Biochemist: A tryptophan sits on a helix of our target, a Dabb family protein from Sphingomonadaceae, and the binder is a nanobody. Here are both chains, numbered sequentially rather than by an antibody scheme.

Target: MFVHIFAFKWKDAATAAHVDAAVRAVVAFRGVVDGLSDVFIGSNVSDNAPEYTTTAAMMFASRQAYDAYVVHPAHVALLDWLVPLIDPIELDFEAVIQDA

Starting nanobody: QVQLVESGGGLAKPGGSLRLSCVATGTLSRFNVMGWYRQAPGKDRELVAEIHPYGVPFYADSVKGRFTISRDDAKNAVYLQMSDLKSEDTAVYYCNIRDYYLERGELVREDYWGQGTRVTVSS

Predicted structure:
């Protein structure tokens, strides 16, 4: 399982409508992107790095599913407007899975 | 095979209003950006407004508060409500759709343009 974690600092030009639209778009990936099993996105409540107000985790069946997501039209259409409004961080990893 | 048909241009007085419409024929993906650009005589084409799939609009500074963009995905249509028109709004207005889709597993971006509709604001 490949896990894609990201968080955004929102630039001054961003509005609450932009935040809501980004959240709705990310949630909608689950029904559209093959190999994406779970999406979690919400407001950061940590006192550590509180400026990253939107944070998310996306669970992919494989690294290949994540690579396909990177170029997926749903993702690219989101980035078209999102990238100028954010300073993102990403933390991506292959999950360590305990045996059955 | 996507074609864009603009309408709603014409002559207006300063302070007046016009509503531009653009309807796309053919097949679009669900992941497109619809917008309006304009070109005044002797100037470069410039973005006026665009609207993304989840209804997020962006406006040029010169039109903020006066123009409103909207979209109707069921009709593949985009609209520009222009209010408080000024002489500097005089231009040919072009509809644009940027469509993102997969063709044989590869990402494609297609830009479709309308023929333009003229807006004249004269005092």
């Amino acid at each position: 399982m490949f896990v894609h974690i990201f968080a955004f600092k929102w630039k001054d030009a961003a509005t609450a409508a932009h935040v809501d639209a980004a959240v709705r778009a990310v949630v909608a990936f689950r029904g559209v992107v093959d190999g994406l099993s779970d999406v979690f996105i919400g407001s950061n409540v940590s006192d550590n790095a509180p400026e990253y107000t939107t944070t998310a985790a996306m669970m992919f069946a494989s690294r290949q599913a994540y690579d396909a997501y990177v170029v997926h039209p749903a993702h690219v259409a989101l980035l078209d407007w999102l990238v100028p409004l954010i300073d993102p961080i990403e933390l991506d990893f292959e999950a360590v899975i305990q045996d059955a | 095979q996507v074609q864009l048909v603009e309408s709603g241009g014409g002559l207006a007085k300063p302070g007046g209003s016009l509503r531009l419409s653009c309807v796309a024929t053919g097949t679009l993906s669900r992941f497109n950006v619809m917008g309006w650009y304009r070109q005044a005589p002797g100037k470069d084409r410039e973005l006026v407004a665009e609207i993304h799939p989840y209804g997020v609009p962006f406006y040029a500074d010169s039109v903020k508060g006066r123009f409103t963009i909207s979209r109707d995905d069921a009709k593949n249509a985009v609209y520009l409500q222009m209010s408080d028109l000024k002489s500097e709004d005089t231009a040919v207005y072009y509809c644009n759709i940027r469509d993102y889709y997969l063709e044989r597993g590869e990402l494609v971006r297609e830009d479709y343009w309308g023929q333009g509709t003229r807006v004249t604001v004269s005092s």

How do they meet?

Structural biologist: Every structure here is a model, and every effect on binding is a prediction from scoring those models. The tryptophan is the target's W81, contacted by H52, V56 and F58 of the nanobody's CDR2. CDR3 covers the target's helical stretch from P73 to D80, while F31 of CDR1 rests near its beginning.

Biochemist: Mutations are always in the nanobody, each round building on the best design so far, the incumbent. We begin with E106→K, at a CDR3 glutamate with no steady target contact.

Structural biologist: That is a large predicted loss, and the complex cannot be modelled with confidence. Direct contacts don't explain it, though reversing a charge might disturb the loop.

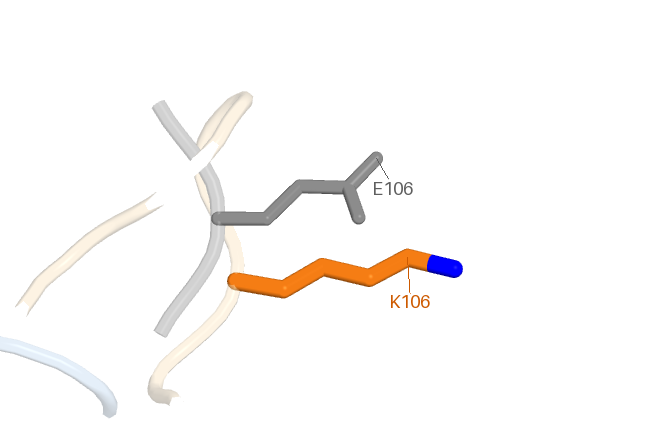
E106→K, with no target residue close enough to draw; close-ups show old side chains in gray, new ones in orange and target residues in blue. Here and below, any dashes link polar atoms that lie close in one sampled model; the discussion ignores those that don't recur across predictions.

Biochemist: Next is V33→A/G55→D. V33 in CDR1 grazes the target's D80, and G55 in CDR2 has no consistent partner.

Structural biologist: The pair scores far below the incumbent, with no reliable pose. Neither residue has much contact to lose, and this round cannot separate their effects.

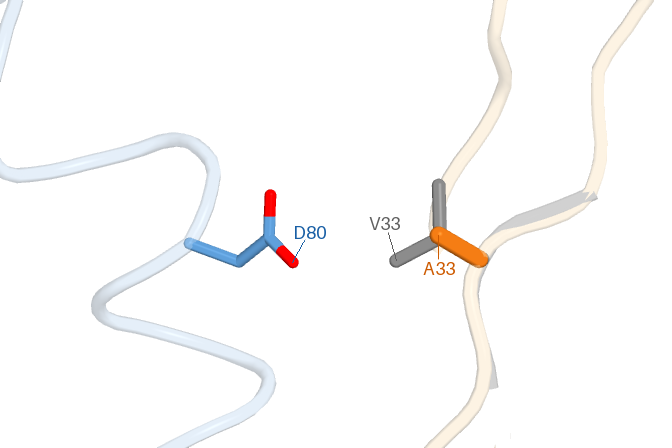
V33→A, shown with the target's D80.

Biochemist: What about L102→V in CDR3, where leucine rests against the target's P73?

Structural biologist: A large predicted loss, and the placement becomes uncertain. Valine is still hydrophobic, but it is shorter and branches nearer the backbone, so it may not reach the proline ring.

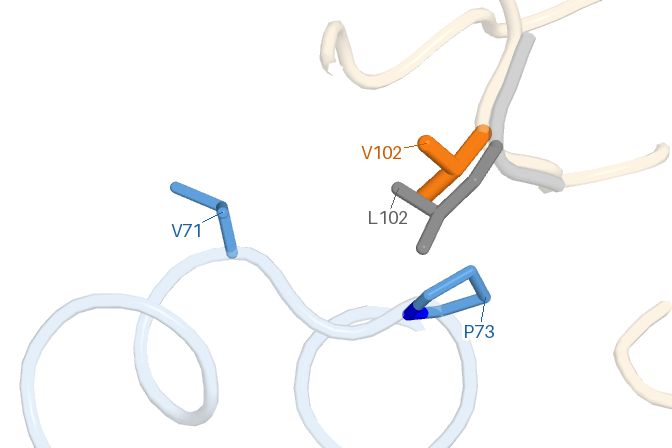
L102→V, with target residues V71 and P73.

Biochemist: R98→G removes a CDR3 arginine that forms a salt bridge with the target's D80.

Structural biologist: It scores far below the incumbent and yields no trustworthy complex. Glycine gives up the charge pairing and adds flexibility at the base of the loop, and either could matter.

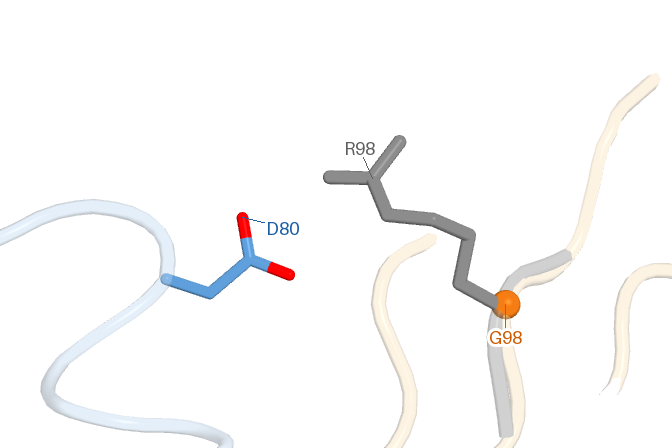
R98→G beside the target's D80.

Biochemist: Now Y54→F/R98→Q/L107→G. Y54 in CDR2 lies on the target's A25 and A28, with a backbone hydrogen bond to R24. R98 pairs with D80, and L107 in CDR3 covers P73 and V76.

Structural biologist: Together they bring a large predicted loss, without a dependable pose. A hydroxyl, a positive charge and a hydrophobic side chain vanish at once, so none can be singled out.

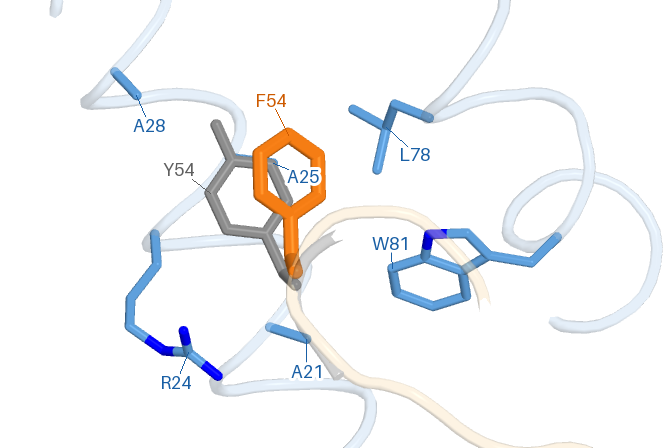
Y54→F among target residues A21, R24, A25, A28, L78 and W81.

Biochemist: And G55→D alone, at that glycine with no consistent partner?

Structural biologist: It scores above the starting design and becomes the incumbent. The aspartate makes no steady contact either, so any benefit is presumably indirect, perhaps through loop shape or charge. The earlier loss with V33→A now points to that alanine or to the combination.

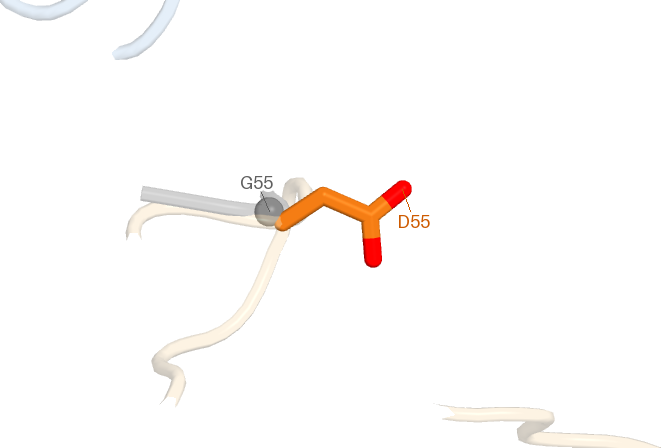
G55→D, with no target residue within drawing range.

Biochemist: With D55 in place, take Y54→D/F58→R. Y54 now touches the target's A25, and F58 sits against H18, W81 and L85.

Structural biologist: The predicted loss is large, and no pose is convincing. Two aromatic rings give way to charged groups on a mostly nonpolar surface, where shedding their water would probably be costly.

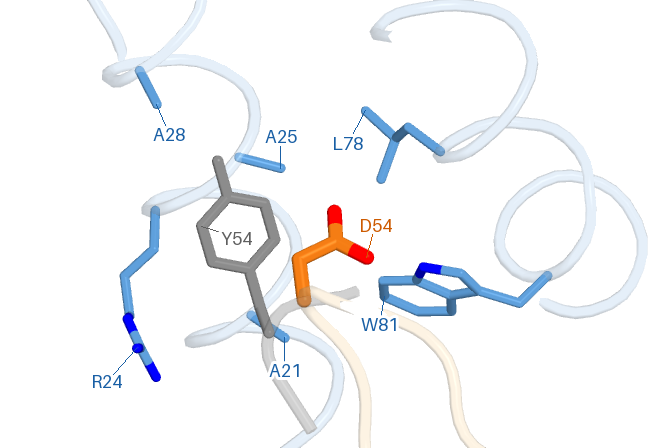
Y54→D, with the target's A21, R24, A25, A28, L78 and W81.

Biochemist: Then P57→I/R104→D, in CDR2 and CDR3 respectively. Neither original residue holds a steady contact.

Structural biologist: This gives a large predicted gain, and both mutations carry forward. Neither new side chain engages the target, and F58 even loses its contact with L85, so contacts don't explain it. Replacing proline may let CDR2 settle differently, or the charge reversal may help.

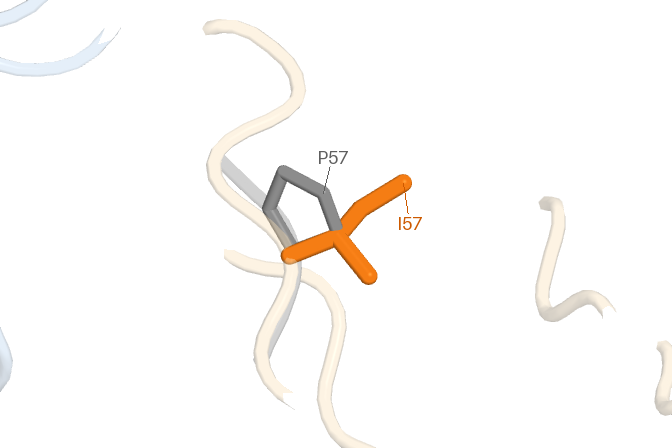
P57→I, with no target residue near enough to show.

Biochemist: How about Y54→F/Y100→L? In this incumbent, Y54 touches the target's A21, R24 and A25. Y100 in CDR3 spans P73, V76, A77 and D80, and hydrogen-bonds to D80.

Structural biologist: It scores below the incumbent. L100 keeps only A77, while F54 shifts to A25, A28, F29, V32 and A74. The nanobody's F31, P53 and V56 pick up H72, A77 and A21 respectively, but R98's salt bridge goes. The added packing may not repay the lost polar bonds to D80.

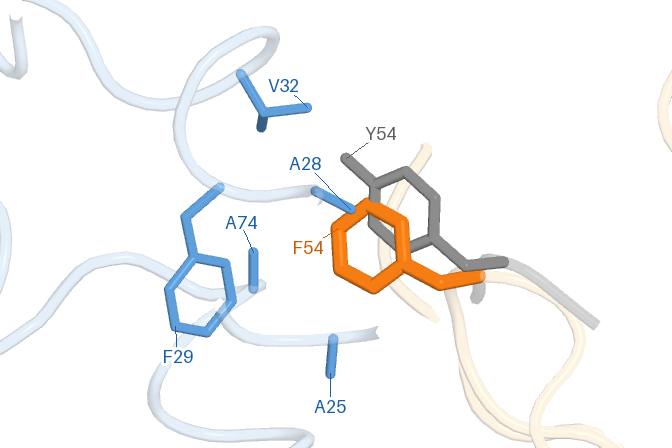
Y54→F, with target residues A25, A28, F29, V32 and A74.

Biochemist: Consider H52→N/Y54→E/F58→N. H52 and F58 both lean on the target's W81, and Y54 lies along A21, R24 and A25.

Structural biologist: That is a predicted loss. N52 still touches W81, and N58 has no steady contact. E54 moves to L78 and W81, hydrogen-bonding to the tryptophan. That bond probably cannot replace the broad packing that rings provide.

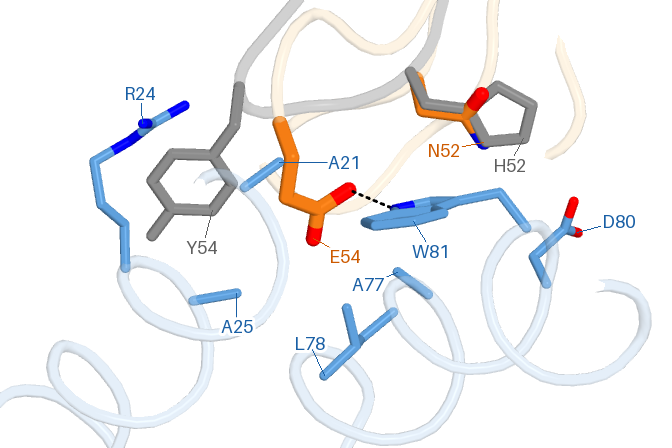
Y54→E and H52→N, with the target's A21, R24, A25, A77, L78, D80 and W81.

Biochemist: What of F31→Y/Y100→F/L102→W? F31 covers the target's P73 and A74, Y100 runs from P73 to its hydrogen bond with D80, and L102 touches P73.

Structural biologist: The variant scores far below the incumbent and has no credible placement. Phenylalanine cannot make that hydrogen bond, and the other two mutations may crowd P73. The cause remains unresolved.

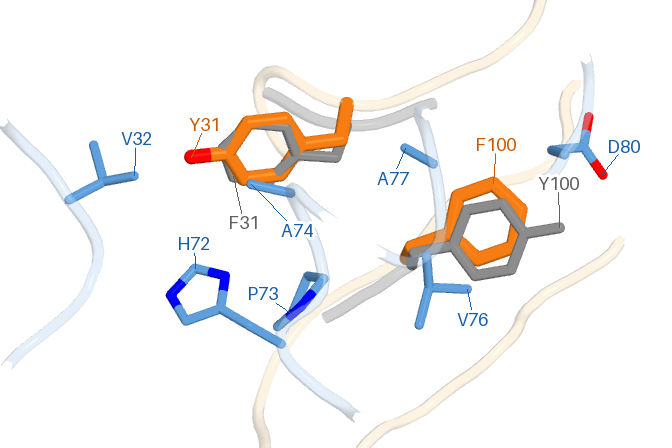
Y100→F and F31→Y, with target residues V32, H72, P73, A74, V76, A77 and D80.

Biochemist: F58→V, on its own, shrinks a side chain that rests on the target's W81.

Structural biologist: It scores about level with the incumbent, which stays. Valine makes no steady contact, so this ring appears dispensable here. That suggests looking to position 54, or to the introduced charge and polarity, for the earlier losses involving F58.

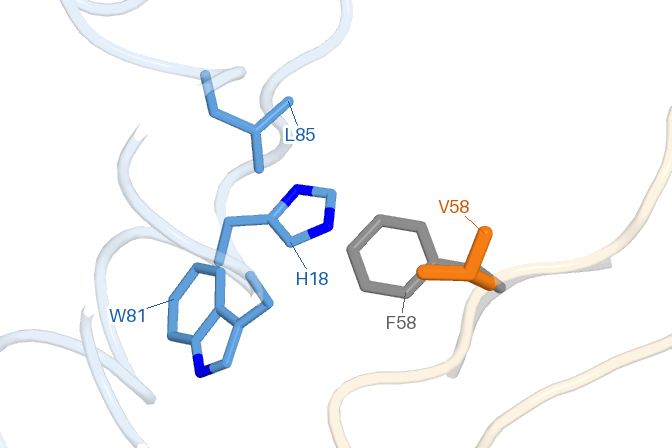
F58→V near the target's H18, W81 and L85.

Biochemist: And Y54→N alone, replacing the ring that lies on the target's A21, R24 and A25?

Structural biologist: A predicted loss. Asparagine leaves those residues to touch and hydrogen-bond with W81, much as glutamate does. This isolates position 54, and suggests that covering the alanine-rich helix is worth more than a polar bond to the tryptophan.

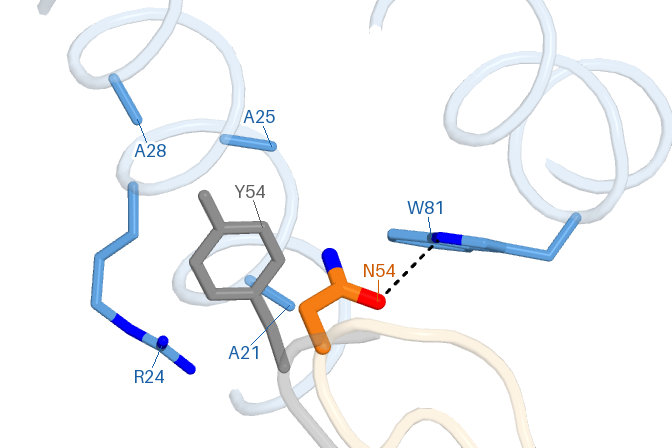
Y54→N, with target residues A21, R24, A25, A28 and W81.

Biochemist: Next comes R30→W/Y54→F/F58→M. R30 in CDR1 only brushes the target's V32, Y54 has the same helix contacts, and F58 touches W81.

Structural biologist: Here the predicted loss is large. W30 finds no steady partner, M58 keeps W81, and F54 lies on A25 and A28 with a backbone hydrogen bond to R24. Those contacts hardly explain the drop. Every variant with F54 scores below its incumbent, but none tests it alone.

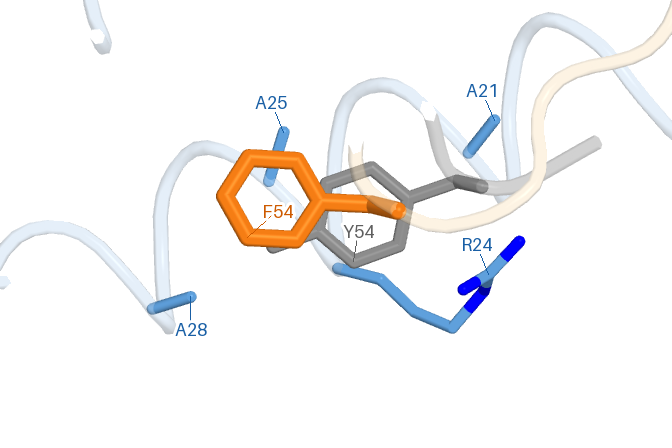
Y54→F against the target's A21, R24, A25 and A28.

Biochemist: What happens with V56→R/Y101→S? V56 sits on the target's W81, and Y101 in CDR3 skims P73.

Structural biologist: It falls far below the incumbent, and the pose is unreliable. A long, charged arginine may fit poorly in the hydrophobic surroundings of W81, though losing Y101 could also unsettle CDR3.

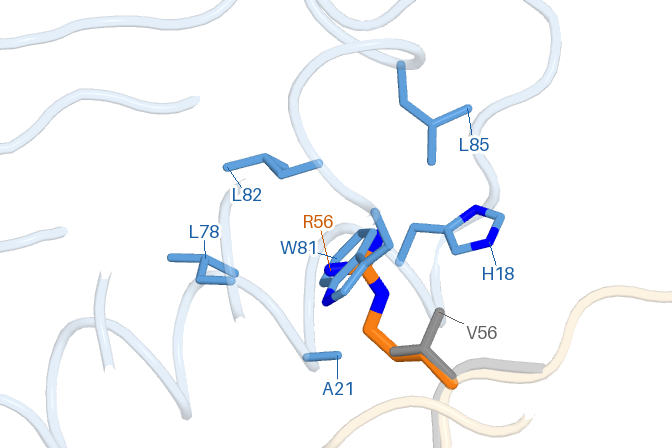
V56→R, with target residues H18, A21, L78, W81, L82 and L85.

Biochemist: L107→Y puts a ring where leucine covers the target's P73 and V76.

Structural biologist: The result is a large predicted loss. Tyrosine keeps V76 but loses P73. Over in CDR2, Y54 trades R24 for A28, and F58 picks up H18 and L85. The bulkier side chain may shift the whole nanobody, and those extra contacts apparently don't compensate.

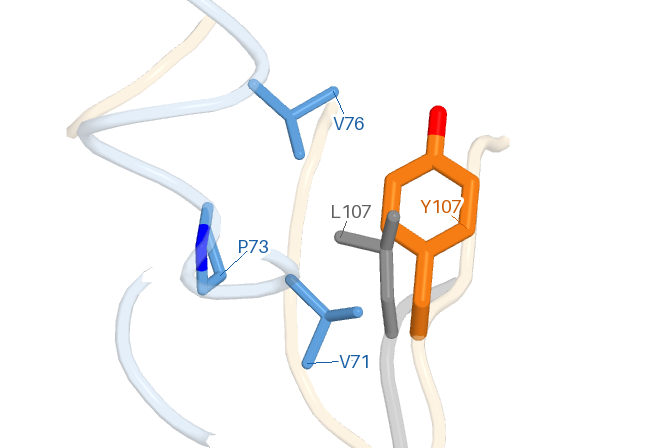
L107→Y beside the target's V71, P73 and V76.

Biochemist: And H52→F, where histidine leans on the target's W81?

Structural biologist: The score is essentially unchanged, so the incumbent remains. Phenylalanine keeps W81 and also touches D80. Histidine's polar nitrogens seem unnecessary, and the added contact brings no evident benefit.

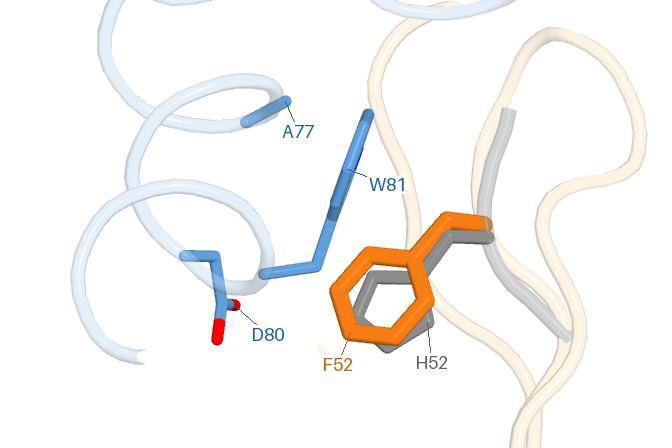
H52→F, with target residues A77, D80 and W81.

Biochemist: Now R30→K/V33→A/H52→V. R30 brushes the target's V32, V33 grazes D80, and H52 contacts W81.

Structural biologist: This scores above the incumbent and replaces it. K30 still brushes V32, A33 has no steady contact, and V52 keeps W81. The nanobody's P53 gains packing on A77 and a backbone hydrogen bond to W81. Y54 leaves R24 and hydrogen-bonds to the backbone of A74, while R98 loses its salt bridge. Smaller side chains may let CDR2 sit closer, though no mutation can take the credit alone. A33, part of an earlier loss, is tolerated in this setting.

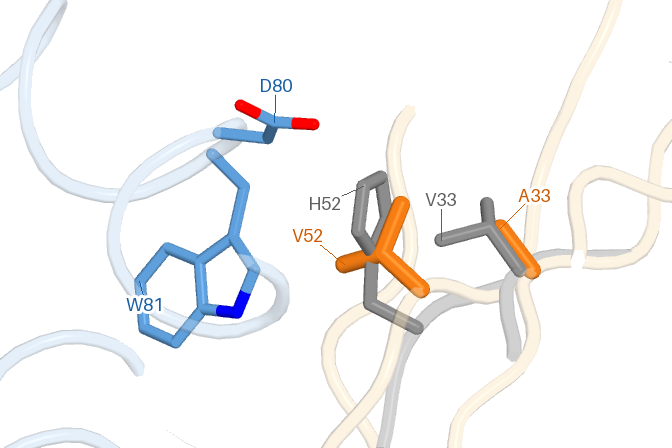
H52→V and V33→A, with the target's D80 and W81.

Biochemist: Which design comes out best overall?

Structural biologist: That one, carrying R30→K/V33→A/H52→V/G55→D/P57→I/R104→D. It scores far above the start, and its interface is predicted with confidence.

Final nanobody: QVQLVESGGGLAKPGGSLRLSCVATGTLSKFNAMGWYRQAPGKDRELVAEIVPYDVIFYADSVKGRFTISRDDAKNAVYLQMSDLKSEDTAVYYCNIRDYYLEDGELVREDYWGQGTRVTVSS

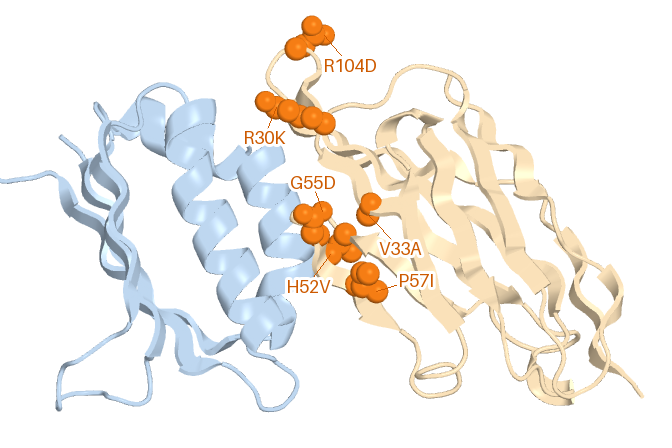
The final complex, with the target in pale blue, the nanobody in pale orange and side chains that differ from the start as orange spheres.

Biochemist: So what does this target want from a binder?

Structural biologist: The predictions favor nonpolar coverage of its helices, with a few well-placed polar bonds. Around the target's P73 and V76, keep the nanobody's leucines at 102 and 107, with F31 covering P73 and A74. The target's D80 takes a hydrogen bond from Y100 and a salt bridge, supplied in the final model by R109. R98 is still worth keeping, since both variants replacing it score poorly.

In CDR2, tyrosine is favored at 54, where it ends up packing on the target's A25 and L78 and bonding to A74's backbone. The target's W81 suits hydrophobic neighbors such as V52 and V56, plus P53's backbone, while the ring at 58 seems optional. Avoid small polar or acidic residues at 54, and resizing either leucine. Be wary of arginine beside W81, though it appears only in combinations. Finally, attend to loop positions that make no steady contact, since mutations there produce both large predicted gains and large predicted losses.